Q: What is the target?

A: A cyclic nucleotide-binding domain-containing protein from Nitrospirota, possibly just one domain of it.

Q: Here is the target sequence: MPDLATEIKTQSLLRGLEHAEVVKIASLLETARFAKDEYVFKESTPCRGVYMIRSGRIEISKTTADGWRQPLVLLARDHFLGEIALLERSNHATDARAIDPAELYVLADTAFEELERTDPVLMLKIIKNIAIIGGLNVRRMNEKFLKALVNY

And here is the starting minibinder: MRTPDINYHLSPDRVAVDVEFDDDDESPRQAAHFLESQFEQLRRHPVDRDAAAILAIVRSALDASPMIDSDVVDAVIAALESGGLRWEDA

The predicted pose of the binder on its target:
Amino acid sequence: MPDLATEIKTQSLLRGLEHAEVVKIASLLETARFAKDEYVFKESTPCRGVYMIRSGRIEISKTTADGWRQPLVLLARDHFLGEIALLERSNHATDARAIDPAELYVLADTAFEELERTDPVLMLKIIKNIAIIGGLNVRRMNEKFLKALVNY
Amino acid sequence: MRTPDINYHLSPDRVAVDVEFDDDDESPRQAAHFLESQFEQLRRHPVDRDAAAILAIVRSALDASPMIDSDVVDAVIAALESGGLRWEDA
């Protein structure tokens, strides 16, 4: 069976890391399993770390004032979540719910903070990956918005 | 994009949704999930069962995601419109 470092090198959060850096991250990871409809985290609860999806699908959503659940994105293998609350040092702004059985890798907030101090070069690569994905999502929403304006 | 084939059941008792696109791309898969999710919300919160109101809710939900392309949104809405979106009795 391939070791954990080999398994996680496809994770988008870890893009561009050297092999030794991937091994270091692997040594810090925990695993967590979620049944269908179980929450990875809920809106307004404390951040516990950043999650990387090994298998299954996680729905990110917000609940409106009248109790309506609005999905925002469906995440799957190699995607990550929880990073915004971690970077902001804030409570989660969205719910994350497994829509089928899921297994996630967890980089705990304490390990993330330790890496910020002890290995800033590795942390720069991870934060750069987060920024790139966030920027792509903003670009996609802008394109959709502009297309809507032209068509209306 | 071609209009997908949408088979659904929307009633106070249950929701079932099956969306068939020509391919298995990520954007269509996300749209199918979002449609089912919104139909379940309508089942749990059926305040306004008018077809136009339901279509507006569905469009808004699909438009909210960066992972669902605009042409996929349009295709889903067109399929629901042409099929005569309706609420069924229990």

Where is the site?

A: It covers the target's strand residues E59, G67 to L74 and R97, loop residues D66 and I99, and a helical stretch from N137 to K147. All structures and binding effects here come from evaluating modelled interfaces, not from measurement.

Q: Taking each binder mutant against the running best, what do A64K and I68M do?

A: A64 grazes target Q70, L72 and M141, and I68's backbone hydrogen-bonds to target K144. The pair is predicted to destabilize the complex. Methionine keeps that bond and lysine packs against target Q70, so the contacts offer no clear explanation.

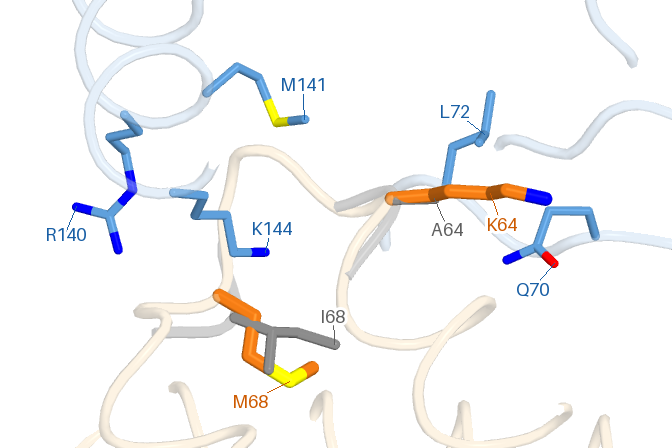
A64K and I68M near target Q70 and K144, with old side chains gray, new ones orange and target residues blue. Each close-up shows one of several predicted models, with close polar atoms joined by dashes; the text follows the consensus of the predictions, so the two can differ.

Q: What about H33Y?

A: H33, in the first helix, hydrogen-bonds to target E59 and packs against E59, L74 and I99. The calculation is indifferent to this substitution. Tyrosine makes the same contacts, so either polar ring seems to serve.

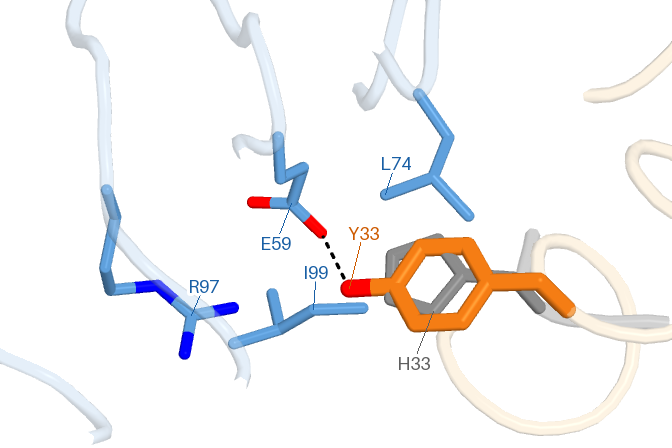
H33Y beside target E59, L74 and I99.

Q: And F34Y with M67I?

A: F34 rests on target P71, L72 and V73, and loop residue M67 on V73. The mutant is strongly disfavored by the calculation and has no reliable pose. A hydroxyl may suit this nonpolar patch poorly, though branching at binder position 67 could also be responsible.

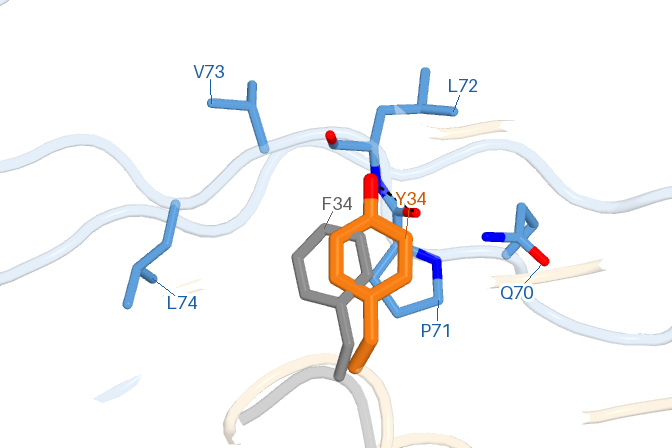
F34Y beside target P71, L72 and V73.

Q: Q30I with S65W?

A: Q30 packs on target L74 and hydrogen-bonds to its backbone. S65 bonds to target L72's backbone and, through its own backbone, to target K144. The pair is predicted to destabilize the complex greatly, leaving the pose uncertain. Both substitutions remove polar groups that plausibly hold the binder against the strand.

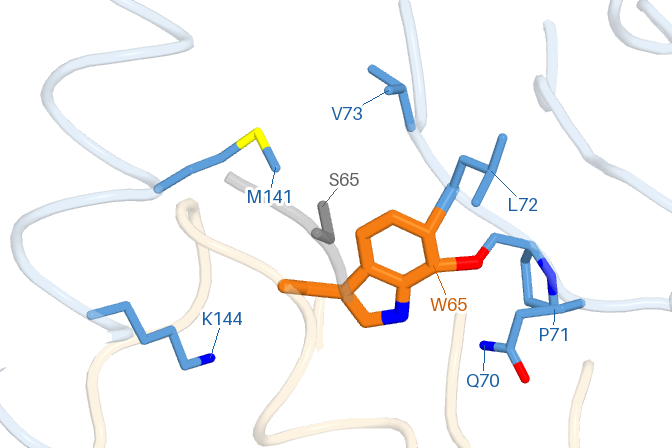
S65W near target L72 and K144.

Q: How do E26V and Q41V fare?

A: E26 only brushes target L74, while Q41 lies against target W68 and R69 and hydrogen-bonds to R69's backbone. The calculation strongly disfavors them and finds no dependable pose. Valine cannot make that bond, and both valines may weaken the first helix.

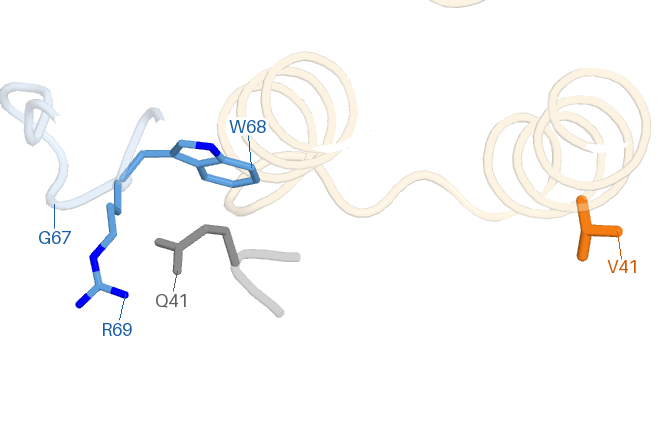
Q41V, laid onto the earlier design's pose, near target W68 and R69.

Q: What does S70N do?

A: S70, in the third helix, touches target K147. Predicted stability is essentially unchanged. Asparagine adds packing and a backbone hydrogen bond with target K144, so extra contacts need not bring a gain.

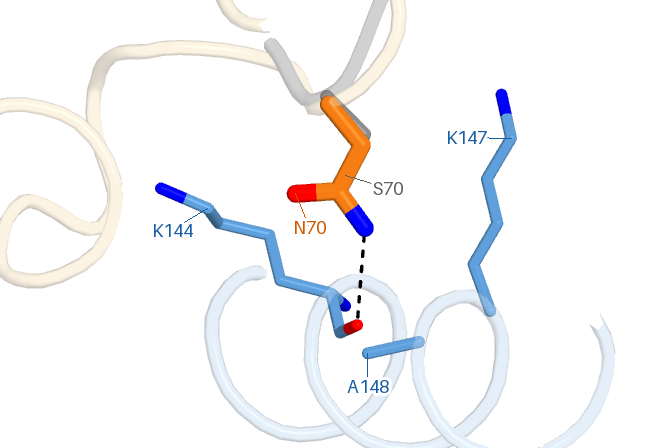
S70N beside target K144 and K147.

Q: And A64W with S65R?

A: A64 lightly touches target Q70, L72 and M141, and S65 bridges target L72 and K144. A large destabilization is predicted, with no trustworthy pose. Bulky side chains may crowd this spot, and arginine brings positive charge near target K144.

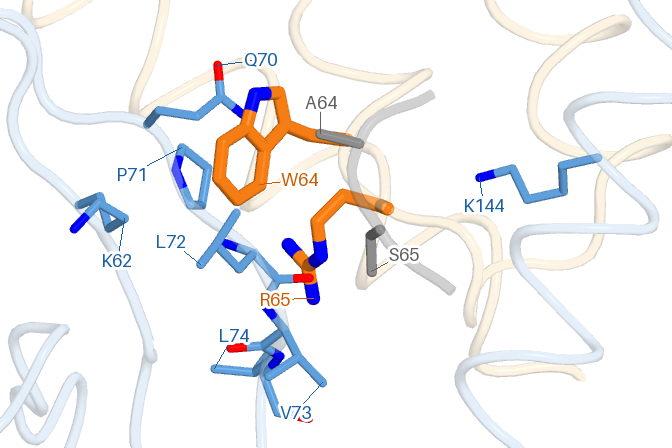
A64W and S65R, laid onto the earlier design's pose, near target Q70, L72 and K144.

Q: E26M with L42I?

A: E26 skims target L74, and L42, in the first helix, packs against target W68. The calculation strongly disfavors the pair and cannot place the binder reliably. The original contacts don't explain why.

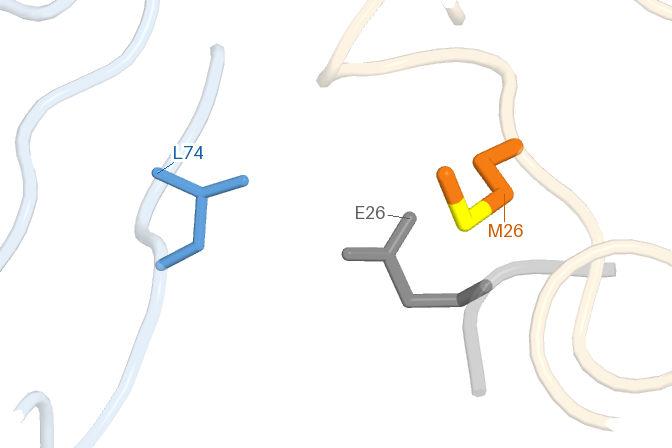
E26M, laid onto the earlier design's pose, near target L74.

Q: What about S37M and Q38F?

A: S37 grazes target E59 and P71, while Q38 hydrogen-bonds to target W68 and the backbone of R69. This mutant is predicted to destabilize the complex severely, and its pose is unresolved. The larger side chains may not fit between helix and strand.

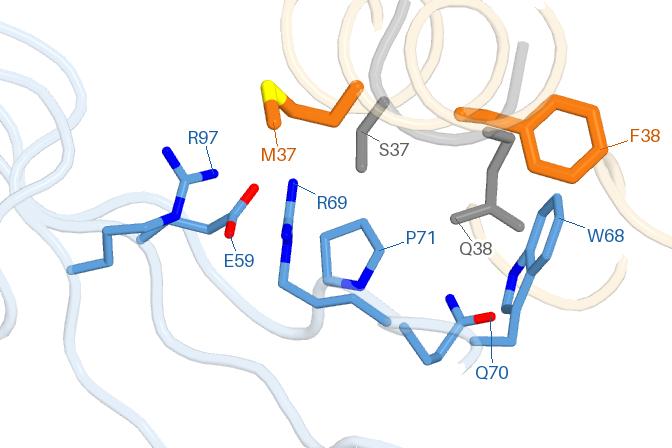
S37M and Q38F near target W68, R69 and P71.

Q: And L42I alone?

A: L42 sits against target W68. The substitution is predicted to stabilize the complex and joins the running best. Isoleucine keeps that packing, and binder H45 gains a hydrogen bond to target D66's backbone, perhaps through a small shift in fit. That casts suspicion on E26M in the earlier pair.

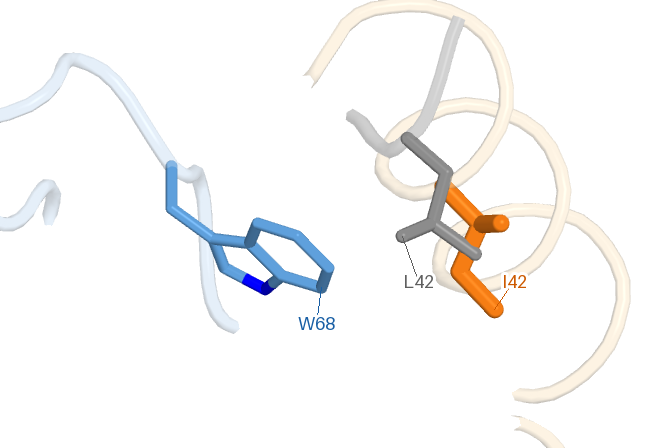
L42I beside target W68.

Q: F34Y with P66N?

A: F34 covers target P71 to V73, and loop residue P66 packs against target V73, N137 and M141. The calculation strongly disfavors the mutant, with no settled pose. F34Y is again suspect, but losing proline could also loosen the loop.

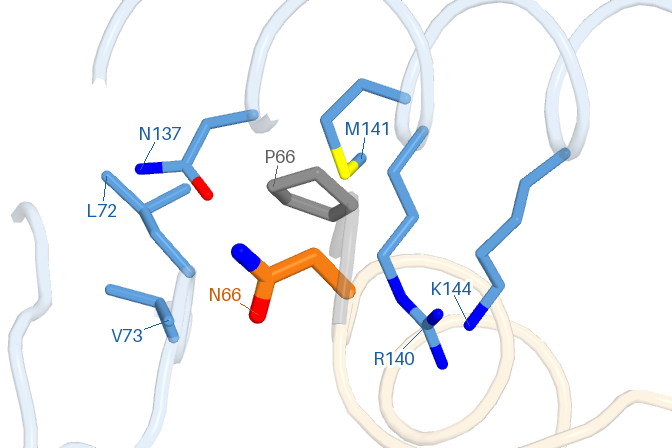
P66N near target V73, N137 and M141.

Q: What happens with Q41M and M67E?

A: Q41 contacts target W68 and R69, bonding to the latter's backbone, and M67 touches target V73. Together they are predicted to destabilize the complex. Methionine keeps the packing but loses the bond, while glutamate trades V73 for a salt bridge with target R140, apparently too little compensation.

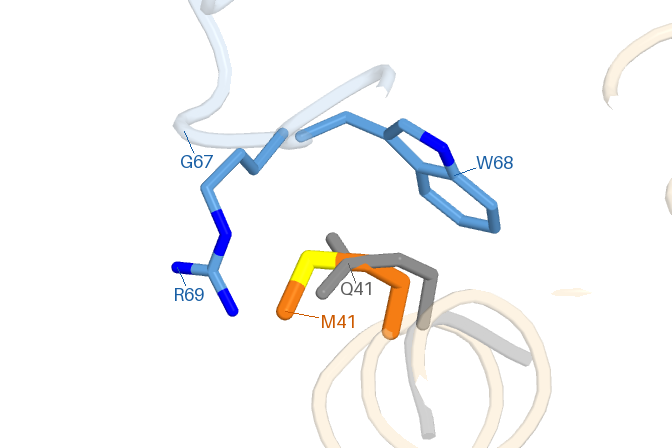
Q41M beside target W68 and R69.

Q: E26N with I57F?

A: E26 is at the fringe of target L74, and I57, in the second helix, packs against target W68. The calculation disfavors the pair. Asparagine has no lasting contact. Phenylalanine still meets W68, but binder Q38 and H45 lose hydrogen bonds to the target backbone, suggesting a disturbed fit.

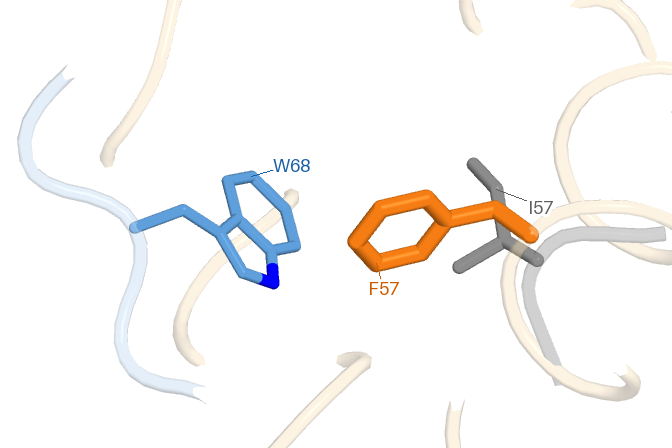
I57F beside target W68.

Q: And H33Y together with A61S?

A: H33 contacts target E59, L74 and I99, while A61, in the second helix, has only slight contact with target Q70. The calculation favors this mutant, which becomes the running best. Tyrosine hydrogen-bonds to target E59 and R97, and serine bonds to Q70 through both side chain and backbone. Since H33Y was neutral earlier, the gain probably needs the serine, alone or in combination.

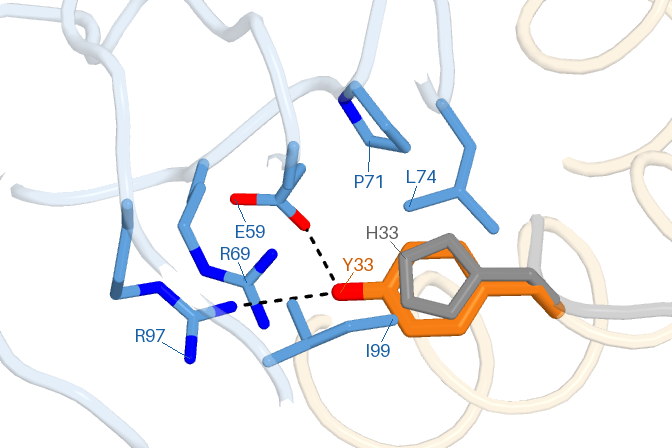
H33Y beside target E59, L74, R97 and I99.

Q: I57R with I68V?

A: I57 lies on target W68, and binder I68 bonds through its backbone to target K144. The pair is predicted to destabilize the complex. Both contacts survive, but binder Y33, Q38 and H45 lose hydrogen bonds. The long, charged arginine may displace its neighbours, although valine's part is unknown.

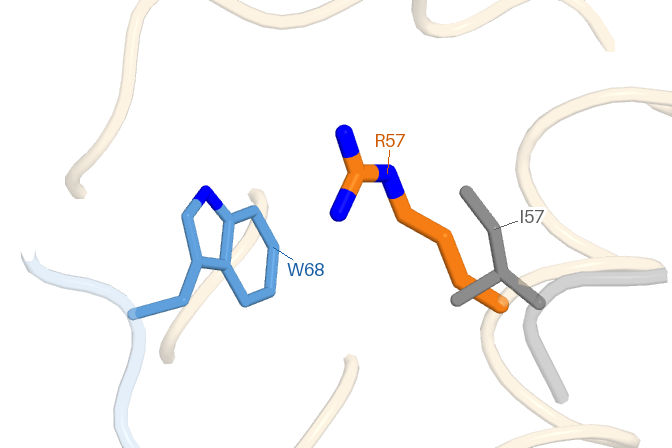
I57R beside target W68.

Q: What does Q30N do?

A: Q30 packs against target L74 and bonds to its backbone. The substitution is disfavored by the calculation. Asparagine keeps the packing but loses the bond, probably because it is one carbon too short.

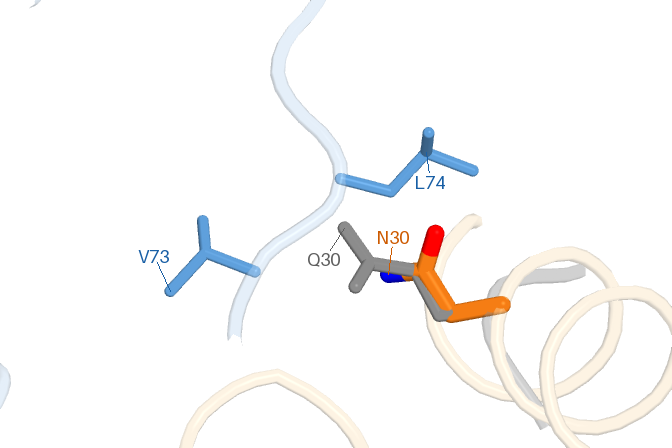
Q30N near target V73 and L74.

Q: P28S with Q38A?

A: P28, in the first helix, has no lasting target contact. Q38 packs against target W68 and hydrogen-bonds to it and to R69's backbone. The pair is predicted to stabilize the complex and enters the running best. Neither new residue steadily touches the target, and binder I42 leaves W68, but binder S37 now packs on target P71 and binder H45 on target G67. Alanine may let the helix sit closer, or serine may relax it.

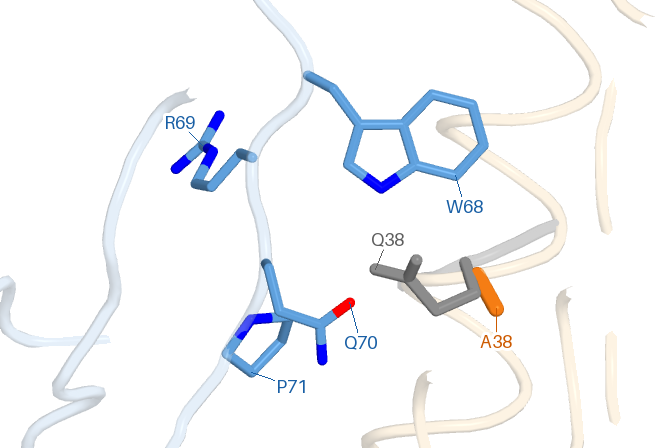
Q38A near target W68, R69 and P71.

Q: And F34S with V47L?

A: F34 spans target P71 to V73, and loop residue V47 touches target W68. The calculation strongly disfavors the mutant. Leucine keeps its contact, but serine loses the whole patch, the likelier cause. Binder P66 picks up target V73, evidently not enough.

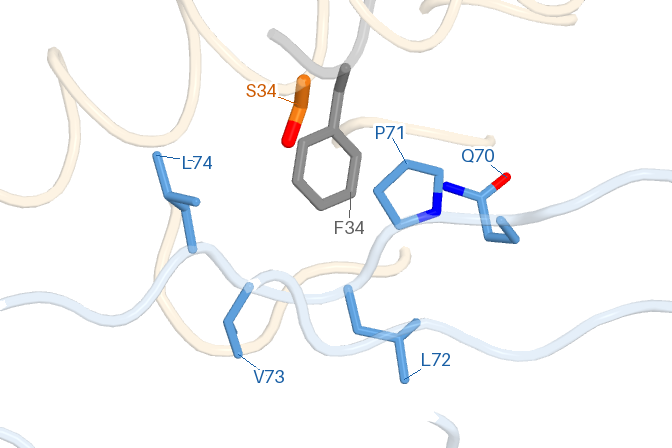
F34S near target P71, L72 and V73.

Q: Which design is best overall?

A: The one carrying P28S, H33Y, Q38A, L42I and A61S, strongly favored over the start and with a confidently predicted interface: MRTPDINYHLSPDRVAVDVEFDDDDESSRQAAYFLESAFEQIRRHPVDRDAAAILAIVRSSLDASPMIDSDVVDAVIAALESGGLRWEDA

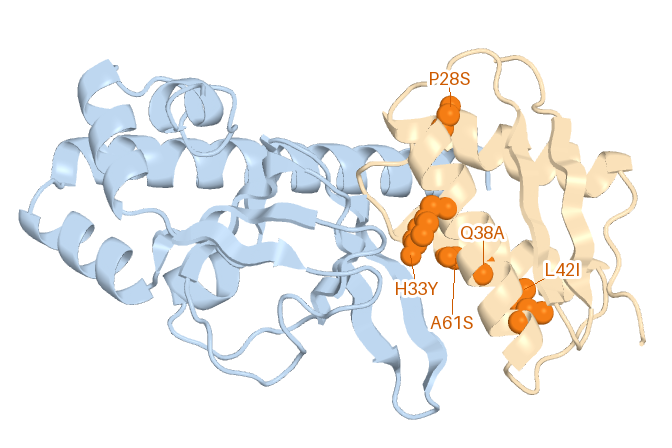
The final complex, with the target pale blue, the binder pale orange and changed side chains as orange spheres.

Q: What does this target want from a binder?

A: The predictions favor satisfying its strand's backbone with hydrogen bonds while covering the nonpolar side chains. Binder Q30 needs glutamine's reach to target L74, and binder Q41 and S65 similarly bond to target R69 and L72. Binder F34 covers target P71 to V73, binder position 33 takes a polar ring beside target E59, and binder H45, V47 and I57 surround target W68.

Small residues suit binder positions 38 and 61, with a hydroxyl at 61 for target Q70, though both were favored only in pairs. Isoleucine is favored over leucine at binder position 42. On the target's helix, binder P66 packs against M141, the surrounding binder backbone holds target K144, and binder D74 pairs with target K147.

Mostly on evidence from paired substitutions, the predictions argue against bulk at binder positions 37, 38, 57, 64 and 65, against replacing binder E26 or F34, and against giving up the hydrogen bonds of binder Q30, Q41 and S65.